Q: The target is an XRE family transcriptional regulator from Pseudomonadota: MFKNGMRPVHPGEVLREDFQSEMGFSAAALARALNVSTPTVNNILLERGGVSADMALRLAICLDTTPEFWLNLQTAYELRKAEQEHGDEIAAAVHRLVA

The starting binder is a nanobody: EVQLVESGGGLVQPGGSLRLSCAASGRPLFLYVMAWYRQAPGKGRELVAGINPIRNIAYADSVKGRFTISRDNAKNTLYLQMNSLRPEDTAVYYCVAASNFPAGLPGFREESMDYWGQGTLVTVSS

Co-folded model of the target and the binder:
């Protein structure tokens, strides 16, 4: 069943509200630490773009997490968003494969 | 790798309040699925409240509106504010954490909890 009452939470919200809030870094400082451009970091912090596998590896090193922490956040967001946007349509159109 | 120590339990009259604390050390608690479980005498453990890395919060139906889970990242501490306490809330309360955050659904399942505190006793009696 595709019904999930939780709101979609973008990895950028977690990055802002837990990591940036606790550690006090700027977008520019994080970009330098990640060895990426400031716009790249801002896209994630402003929820304009997601966390790729490449970025997950960089964030894991930089912020002392696993890469899977970020990829699981991204996957949870994408799944919840798809459920909200297309879940009923998919449930109506797709059936269990009968053996 | 994360250690959890509960405090704040005690004896309180019905209708009273307590605030439980769970101090985490070793790793930031916001990396974990965190929860409070409780075990009343002669009963199994049951979920009371949980909070996960995506800030999703769940409560047992029996405590909704009376209990509030929160975390303070600066102090690396999880809280359970318990208001309007009832004799039925008497239990040992455990702070628990899971390192695996499942991508599909927020899971506060007992089987998933890797780290358990020692527990703190809450007694609600007149």
């Amino acid at each position: 069943m595709f019904k999930n009452g939780m709101r979609p939470v973008h990895p950028g919200e977690v990055l802002r509200e837990d990591f940036q809030s606790e550690m006090g870094f700027s977008a520019a400082a994080l970009a330098r630490a990640l060895n990426v451009s400031t716009p790249t970091v801002n896209n994630i912090l402003l929820e304009r773009g997601g966390v790729s596998a490449d970025m997950a590896l960089r964030l894991a090193i930089c912020l002392d997490t696993t890469p899977e922490f970020w990829l699981n956040l991204q996957t949870a967001y994408e799944l919840r968003k798809a459920e909200q946007e297309h879940g009923d349509e998919i449930a109506a159109a797709v059936h269990r494969l009968v053996a | 790798e994360v250690q959890l120590v509960e405090s704040g339990g005690g004896l309180v009259q019905p209708g009273g309040s307590l605030r439980l604390s769970c101090a985490a050390s070793g790793r930031p608690l916001f990396l974990y699925v965190m929860a409070w479980y409780r075990q009343a005498p002669g009963k199994g453990r049951e979920l009371v409240a949980g909070i996960n890395p995506i800030r999703n919060i769940a409560y047992a139906d029996s405590v909704k509106g009376r209990f509030t889970i929160s975390r303070d990242n600066a102090k690396n501490t999880l809280y359970l504010q318990m208001n309007s306490l009832r004799p039925e809330d008497t239990a040992v309360y455990y702070c628990v954490a899971a390192s695996n955050f499942p991508a599909g659904l927020p899971g506060f399942r007992e089987e998933s909890m890797d780290y358990w505190g020692q527990g703190t006793l809450v007694t609600v009696s007149s």

Where do they meet?

A: On a mostly helical surface. The binder's F30, L31, P53, I54 and F101 cover a largely nonpolar patch that includes target V9, F19, F69, L73 and A76. Its R55 and R71 pair with target D18, and its R27 with target D64. Numbering runs sequentially along each chain, not by an antibody scheme, and residues are the binder's unless marked as the target's. None of these binders has been made or tested; structures and binding effects alike are predictions.

Q: Call the best design so far the template. The first trial swaps R55I in CDR2, where the arginine forms a salt bridge with target D18. Does predicted binding drop?

A: Yes, it drops sharply, and the variant has no reliable pose. Isoleucine cannot pair with a carboxylate, so the missing charge is a likely cause.

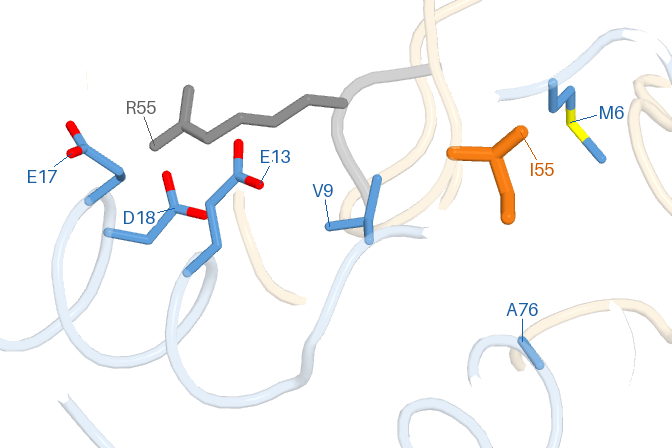
R55I overlaid on the template's pose near target E13, E17 and D18, with the old side chain gray, the new one orange and target residues blue. Each close-up shows one of several predicted models, with close polar atoms joined by dashes; the text follows the consensus of the predictions, so the two can differ.

Q: Does R55V, replacing the same partner of target D18, strengthen the binder's hold?

A: No, predicted binding gets far weaker, again without a dependable pose. Valine is shorter still and just as uncharged, which probably suits this acidic patch no better.

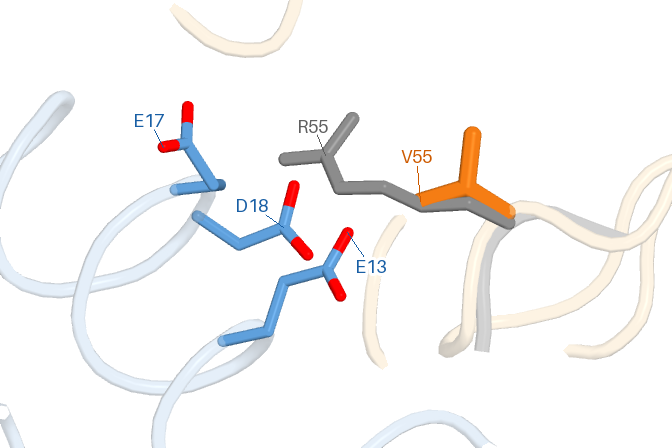
R55V overlaid on the template's pose beside target E13, E17 and D18.

Q: N56 in CDR2 rests against target M6. Gain, loss or no change from N56I?

A: A predicted loss. The binder's placement becomes uncertain, so contacts offer no explanation, but a neighboring methionine apparently does not make this a place for a hydrophobic side chain.

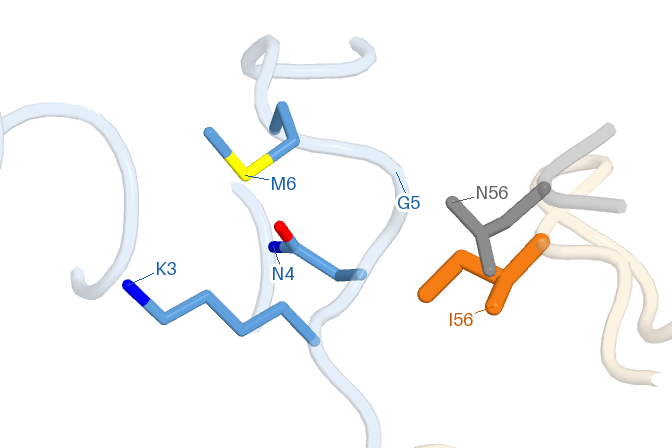
N56I with target K3, N4, G5 and M6.

Q: M34 in CDR1 has no steady target contact, and A103 in CDR3 touches target T75. Do M34I and A103V together improve or worsen binding?

A: They improve predicted binding, and both enter the template. V103 keeps target T75 and adds target N72, while I34 stays out of contact. The larger valine may fill spare room, though neither swap is tried alone.

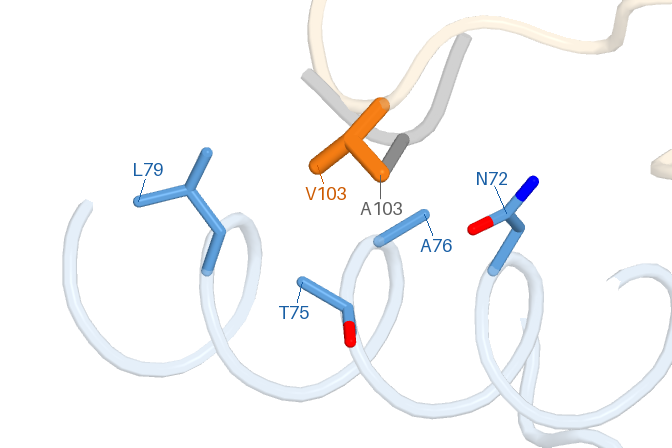
A103V with target N72, T75, A76 and L79.

Q: I54 touches target V9, I57 has no lasting contact, and V103 meets target N72 and T75. Is combining I54W, I57K and V103L beneficial, detrimental or neutral?

A: Detrimental, by prediction. The pose shifts: W54 lies against target N72, L73 and A76, and F101 loses target L73. R55 gains a salt bridge to target E13 but nears the like-charged target R7. L103 keeps the valine's partners, and K57 has none. The bulky tryptophan may be competing with F101 for space.

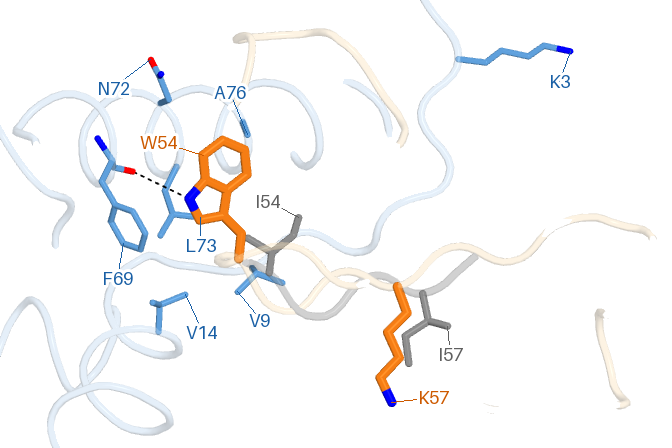
I54W and I57K with target V9, N72, L73 and A76.

Q: L31 in CDR1 sits on target F19 and F69, P53 on target F69, and N56 on target M6. With L31G, P53G and N56W, does binding drop?

A: Yes, predicted binding falls steeply, with no trustworthy pose. The glycines probably strip cover from the aromatic patch and loosen the loops, though the tryptophan may contribute.

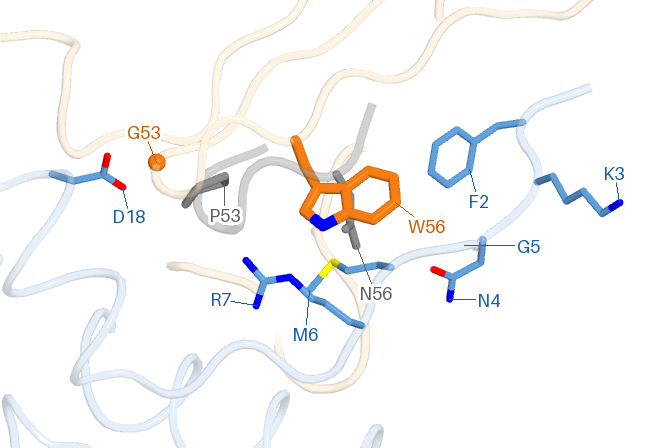
N56W and P53G with target F2, M6, R7 and D18.

Q: Take L31H with L105V. L31 covers target F19 and F69, and L105 in CDR3 touches target M6. Does the pair strengthen the hold?

A: No, modelled binding gets much weaker and the pose is unresolved. A polar histidine may sit poorly against two phenylalanines, but its effect cannot be separated from the valine's.

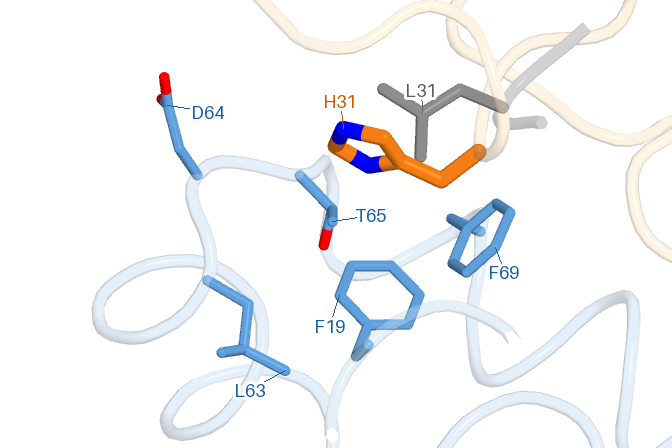
L31H with target F19, T65 and F69.

Q: Back to N56, which leans on target M6. Gain, loss or no change from N56D?

A: A large predicted gain, and D56 joins the template. It keeps target M6 and forms a salt bridge with target R80, while R55 picks up target E13 and comes close to target R7. Aspartate is nearly the same shape as asparagine, so the added charge probably explains the benefit.

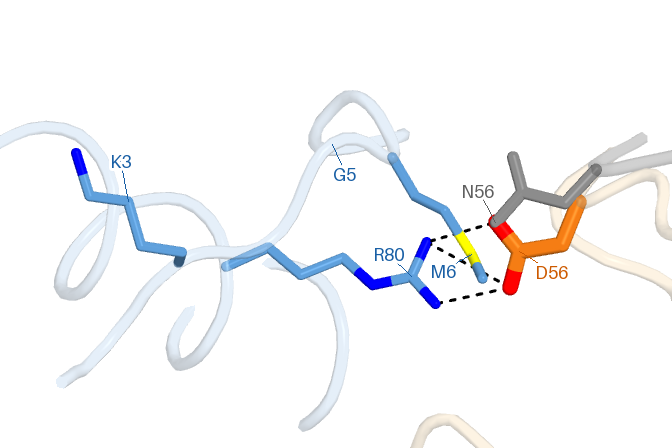
N56D with target M6 and R80.

Q: R55 now bridges target E13 and D18, near target R7. Does R55A improve or worsen binding?

A: It greatly worsens predicted binding, leaving no credible pose. Any relief from repulsion by target R7 seems small beside the loss of the salt bridges.

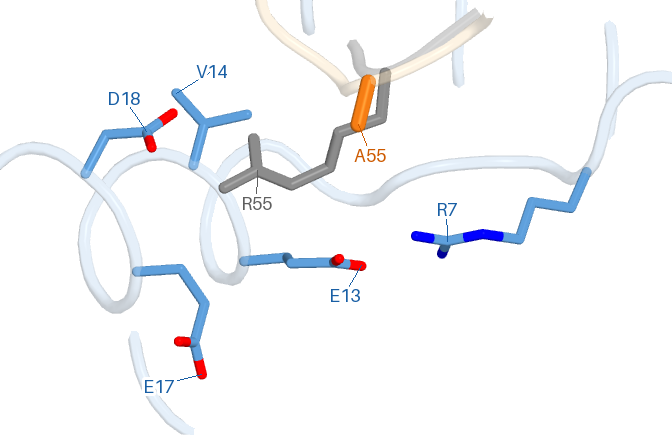
R55A overlaid on the template's pose near target R7, E13 and D18.

Q: F101 in CDR3 presses against target N72 and L73, and its backbone hydrogen bonds to that asparagine. Which label fits F101L: beneficial, detrimental or neutral?

A: Strongly detrimental in the prediction. The backbone bond survives, but the side-chain packing disappears. Leucine is hydrophobic too, yet seems to lack the ring's reach and broad face.

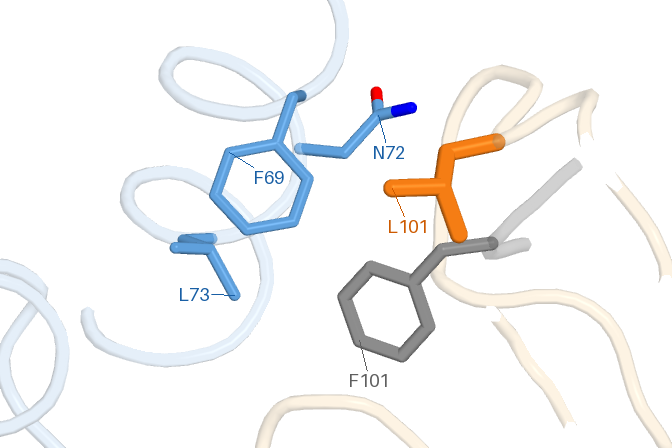
F101L with target F69, N72 and L73.

Q: P53 touches target F69, while D56 meets target M6 and R80. Judge P53D with D56W: does binding drop?

A: Yes, it is predicted to drop a long way, and no clear pose emerges. Tryptophan cannot keep the salt bridge, and aspartate puts a charge beside an aromatic ring. Either could be costly.

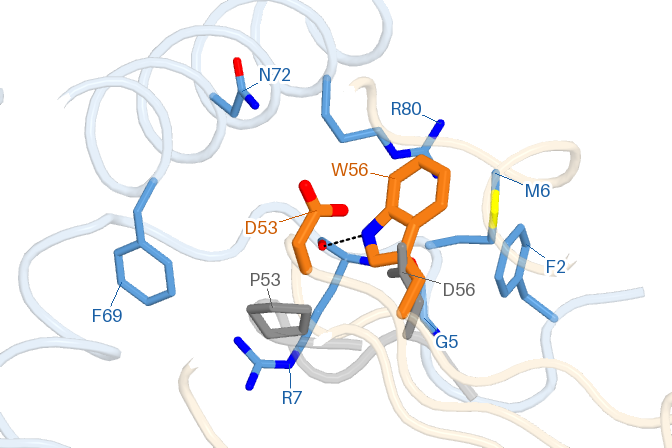
D56W and P53D with target M6, F69 and R80.

Q: R27 in CDR1 holds target D64 through a salt bridge and a hydrogen bond to its backbone, and P53 lies on target F69. Do R27H and P53L strengthen binding?

A: No, computed binding is far weaker, with the placement in doubt. Histidine is shorter than arginine and mostly neutral, so it probably gives up that anchor. The leucine's share is unknown.

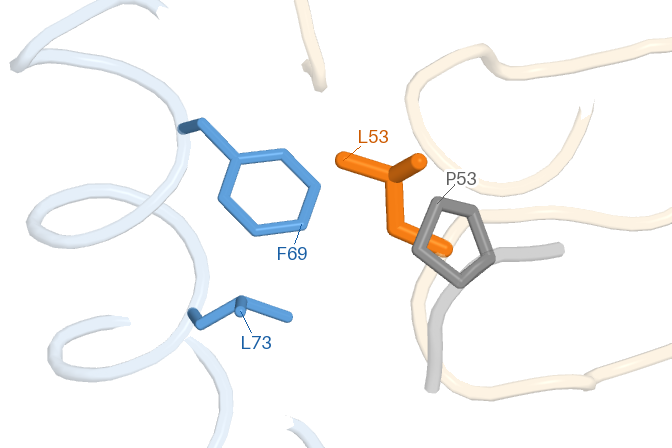
P53L with target F69 and L73.

Q: P53H changes the contact with target F69, and R55K the partner of target E13 and D18. Together, gain, loss or no change?

A: A heavy predicted loss, without a settled pose. Lysine keeps the charge but lacks arginine's flat, multiply hydrogen-bonding tip. Histidine may also suit the nonpolar contact poorly, so lysine alone cannot be blamed.

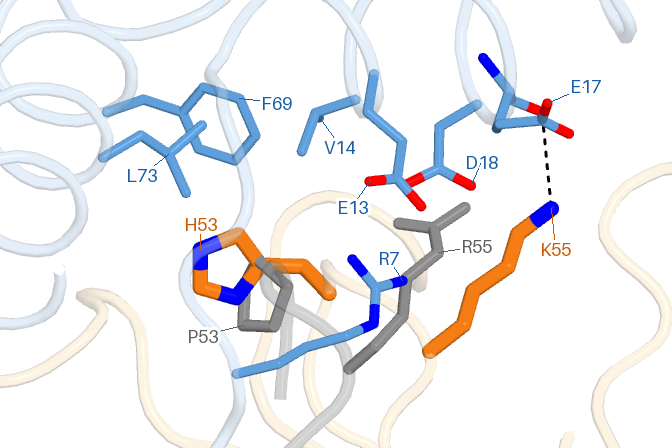
R55K and P53H with target E13, D18 and F69.

Q: F30 in CDR1 lies across target D18, F19 and E22. Does F30H improve or worsen binding?

A: It worsens predicted binding considerably. H30 still meets target D18 and F19 but loses target E22, and I54 comes off target V9. A smaller, more polar ring probably seats this side of the interface less snugly.

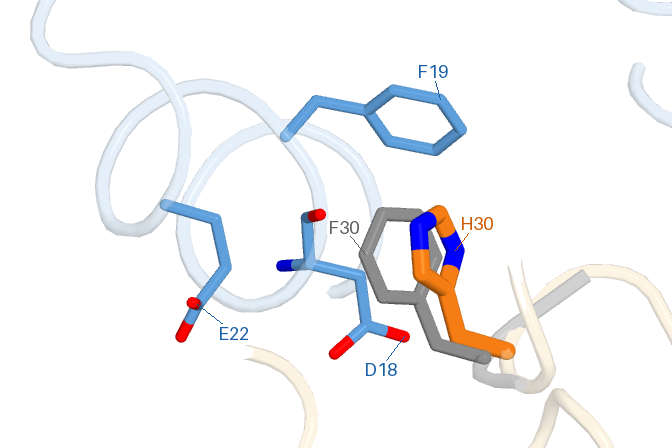
F30H with target D18, F19 and E22.

Q: R27Y alone replaces the arginine holding target D64. Beneficial, detrimental or neutral?

A: Predicted to be very detrimental, with no convincing pose. Tyrosine can donate a hydrogen bond but carries no positive charge, which suggests that the charge pair matters.

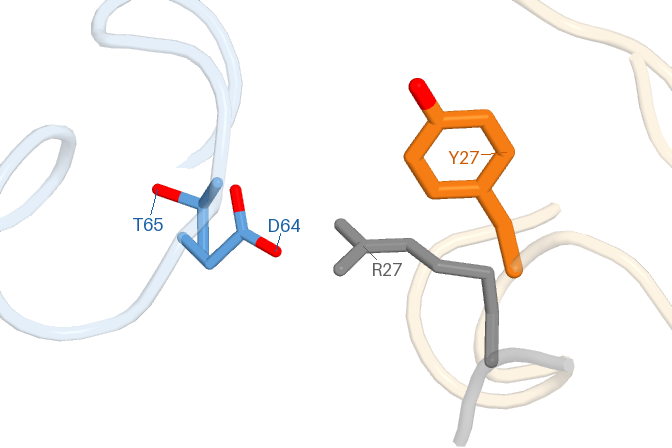
R27Y with target D64 and T65.

Q: Consider R55I on the current template, where R55 pairs with both target E13 and D18. Does binding drop?

A: Yes, the predicted drop is again severe, and the pose unreliable. The swaps adopted since the first trial apparently cannot make up for this arginine.

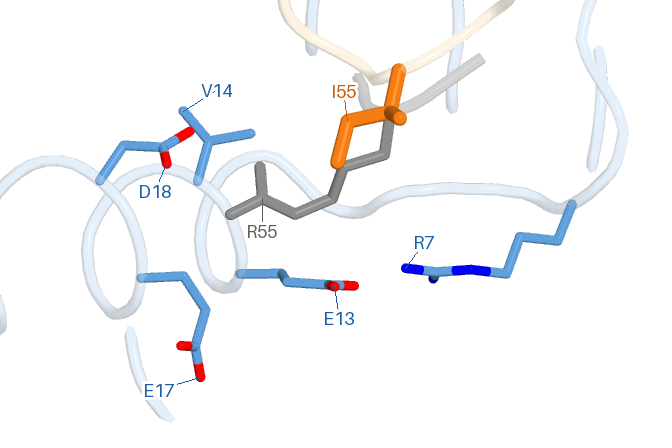
R55I with target R7, E13, E17 and D18.

Q: Does L31I, at the leucine touching target F19 and F69, strengthen the hold?

A: No, predicted binding stays roughly where it was, and the template keeps leucine. I31 touches both rings, so similar nonpolar bulk seems sufficient. Elsewhere, L47 and A58 reach target F2, while K64 approaches the like-charged target K3.

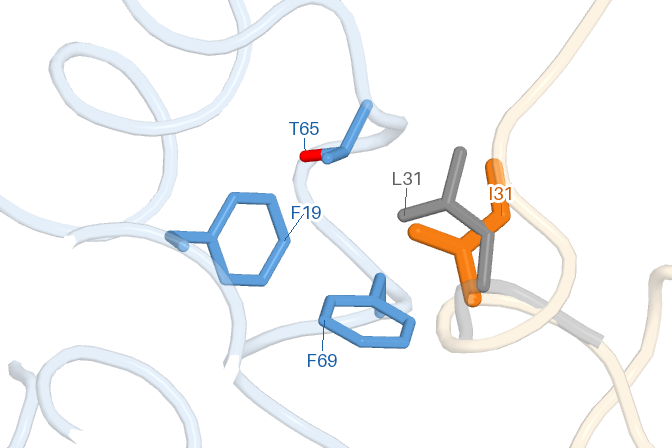
L31I with target F19, T65 and F69.

Q: And L31G alone, at that same contact with target F19 and F69: gain, loss or no change?

A: A large predicted loss, and the binder cannot be placed with confidence. Since isoleucine is tolerated, the likely need is a hydrophobic side chain to cover those rings.

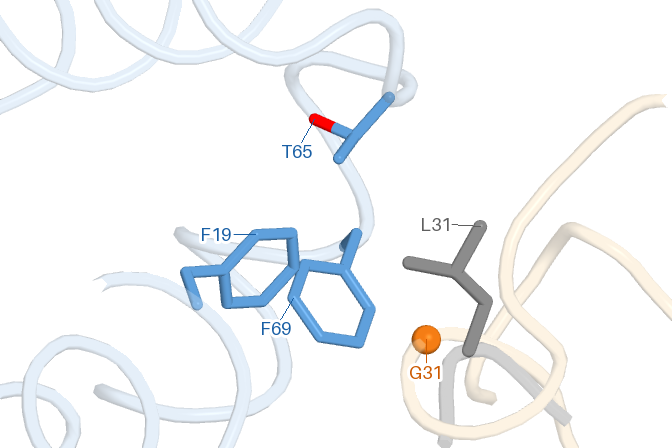
L31G with target F19, T65 and F69.

Q: I34 has no steady contact, P53 touches target F69, and L105 touches target M6. Do I34L, P53V and L105E improve or worsen binding?

A: They improve predicted binding, and all three enter the template. V53 keeps target F69, while L34 and E105 make no lasting contact. D56 leaves target M6, and R55 loses both its bridge to target E13 and its closeness to target R7. These contacts do not clearly explain the gain, and no single swap can take the credit.

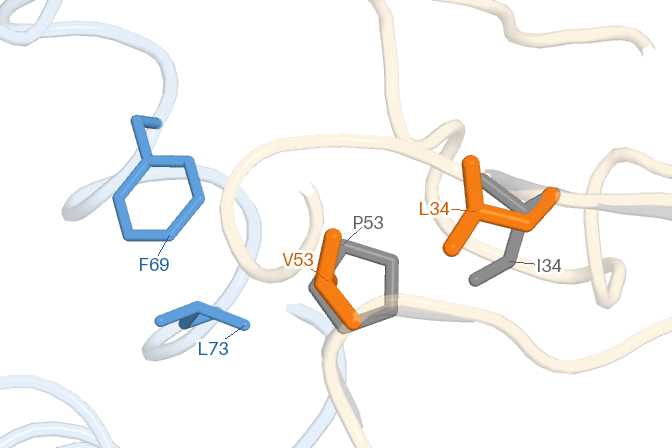
P53V and I34L with target F69 and L73.

Q: Which design comes out best overall?

A: That template, carrying M34L, P53V, N56D, A103V and L105E relative to the start. It is predicted to bind far better than the start, with a confidently modelled interface. Its sequence is: EVQLVESGGGLVQPGGSLRLSCAASGRPLFLYVLAWYRQAPGKGRELVAGINVIRDIAYADSVKGRFTISRDNAKNTLYLQMNSLRPEDTAVYYCVAASNFPVGEPGFREESMDYWGQGTLVTVSS

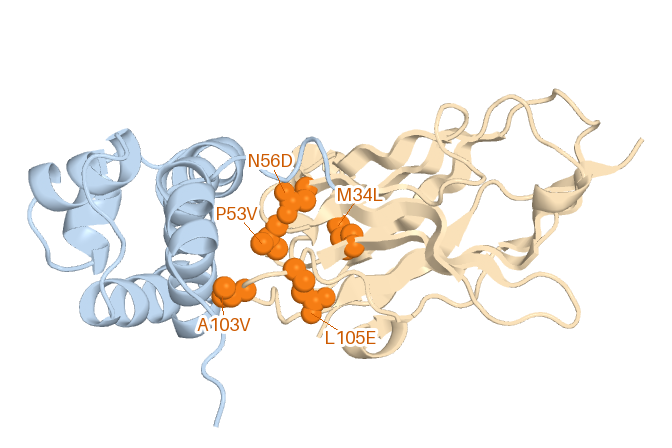
The whole final complex, with the target pale blue, the binder pale orange and side chains that differ from the start as orange spheres.

Q: So what does this target want from a binder?

A: The predictions favor nonpolar packing flanked by matched charges. For the packing, they favor phenylalanine at 30 and 101 and leucine or isoleucine at 31, covering target F19, F69 and L73. Compact V53, I54 and V103 complete it, although the evidence there comes only from combined swaps. For the charges, they favor R27 against target D64, R55 against target D18 alongside the unvaried R71, and D56 against target R80.

They disfavor uncharged replacements for R27 or R55, a hydrophobic residue at 56, glycine at 31, histidine at 30 and leucine at 101. More tentatively, they also argue against tryptophan at 54 and polar side chains at 53.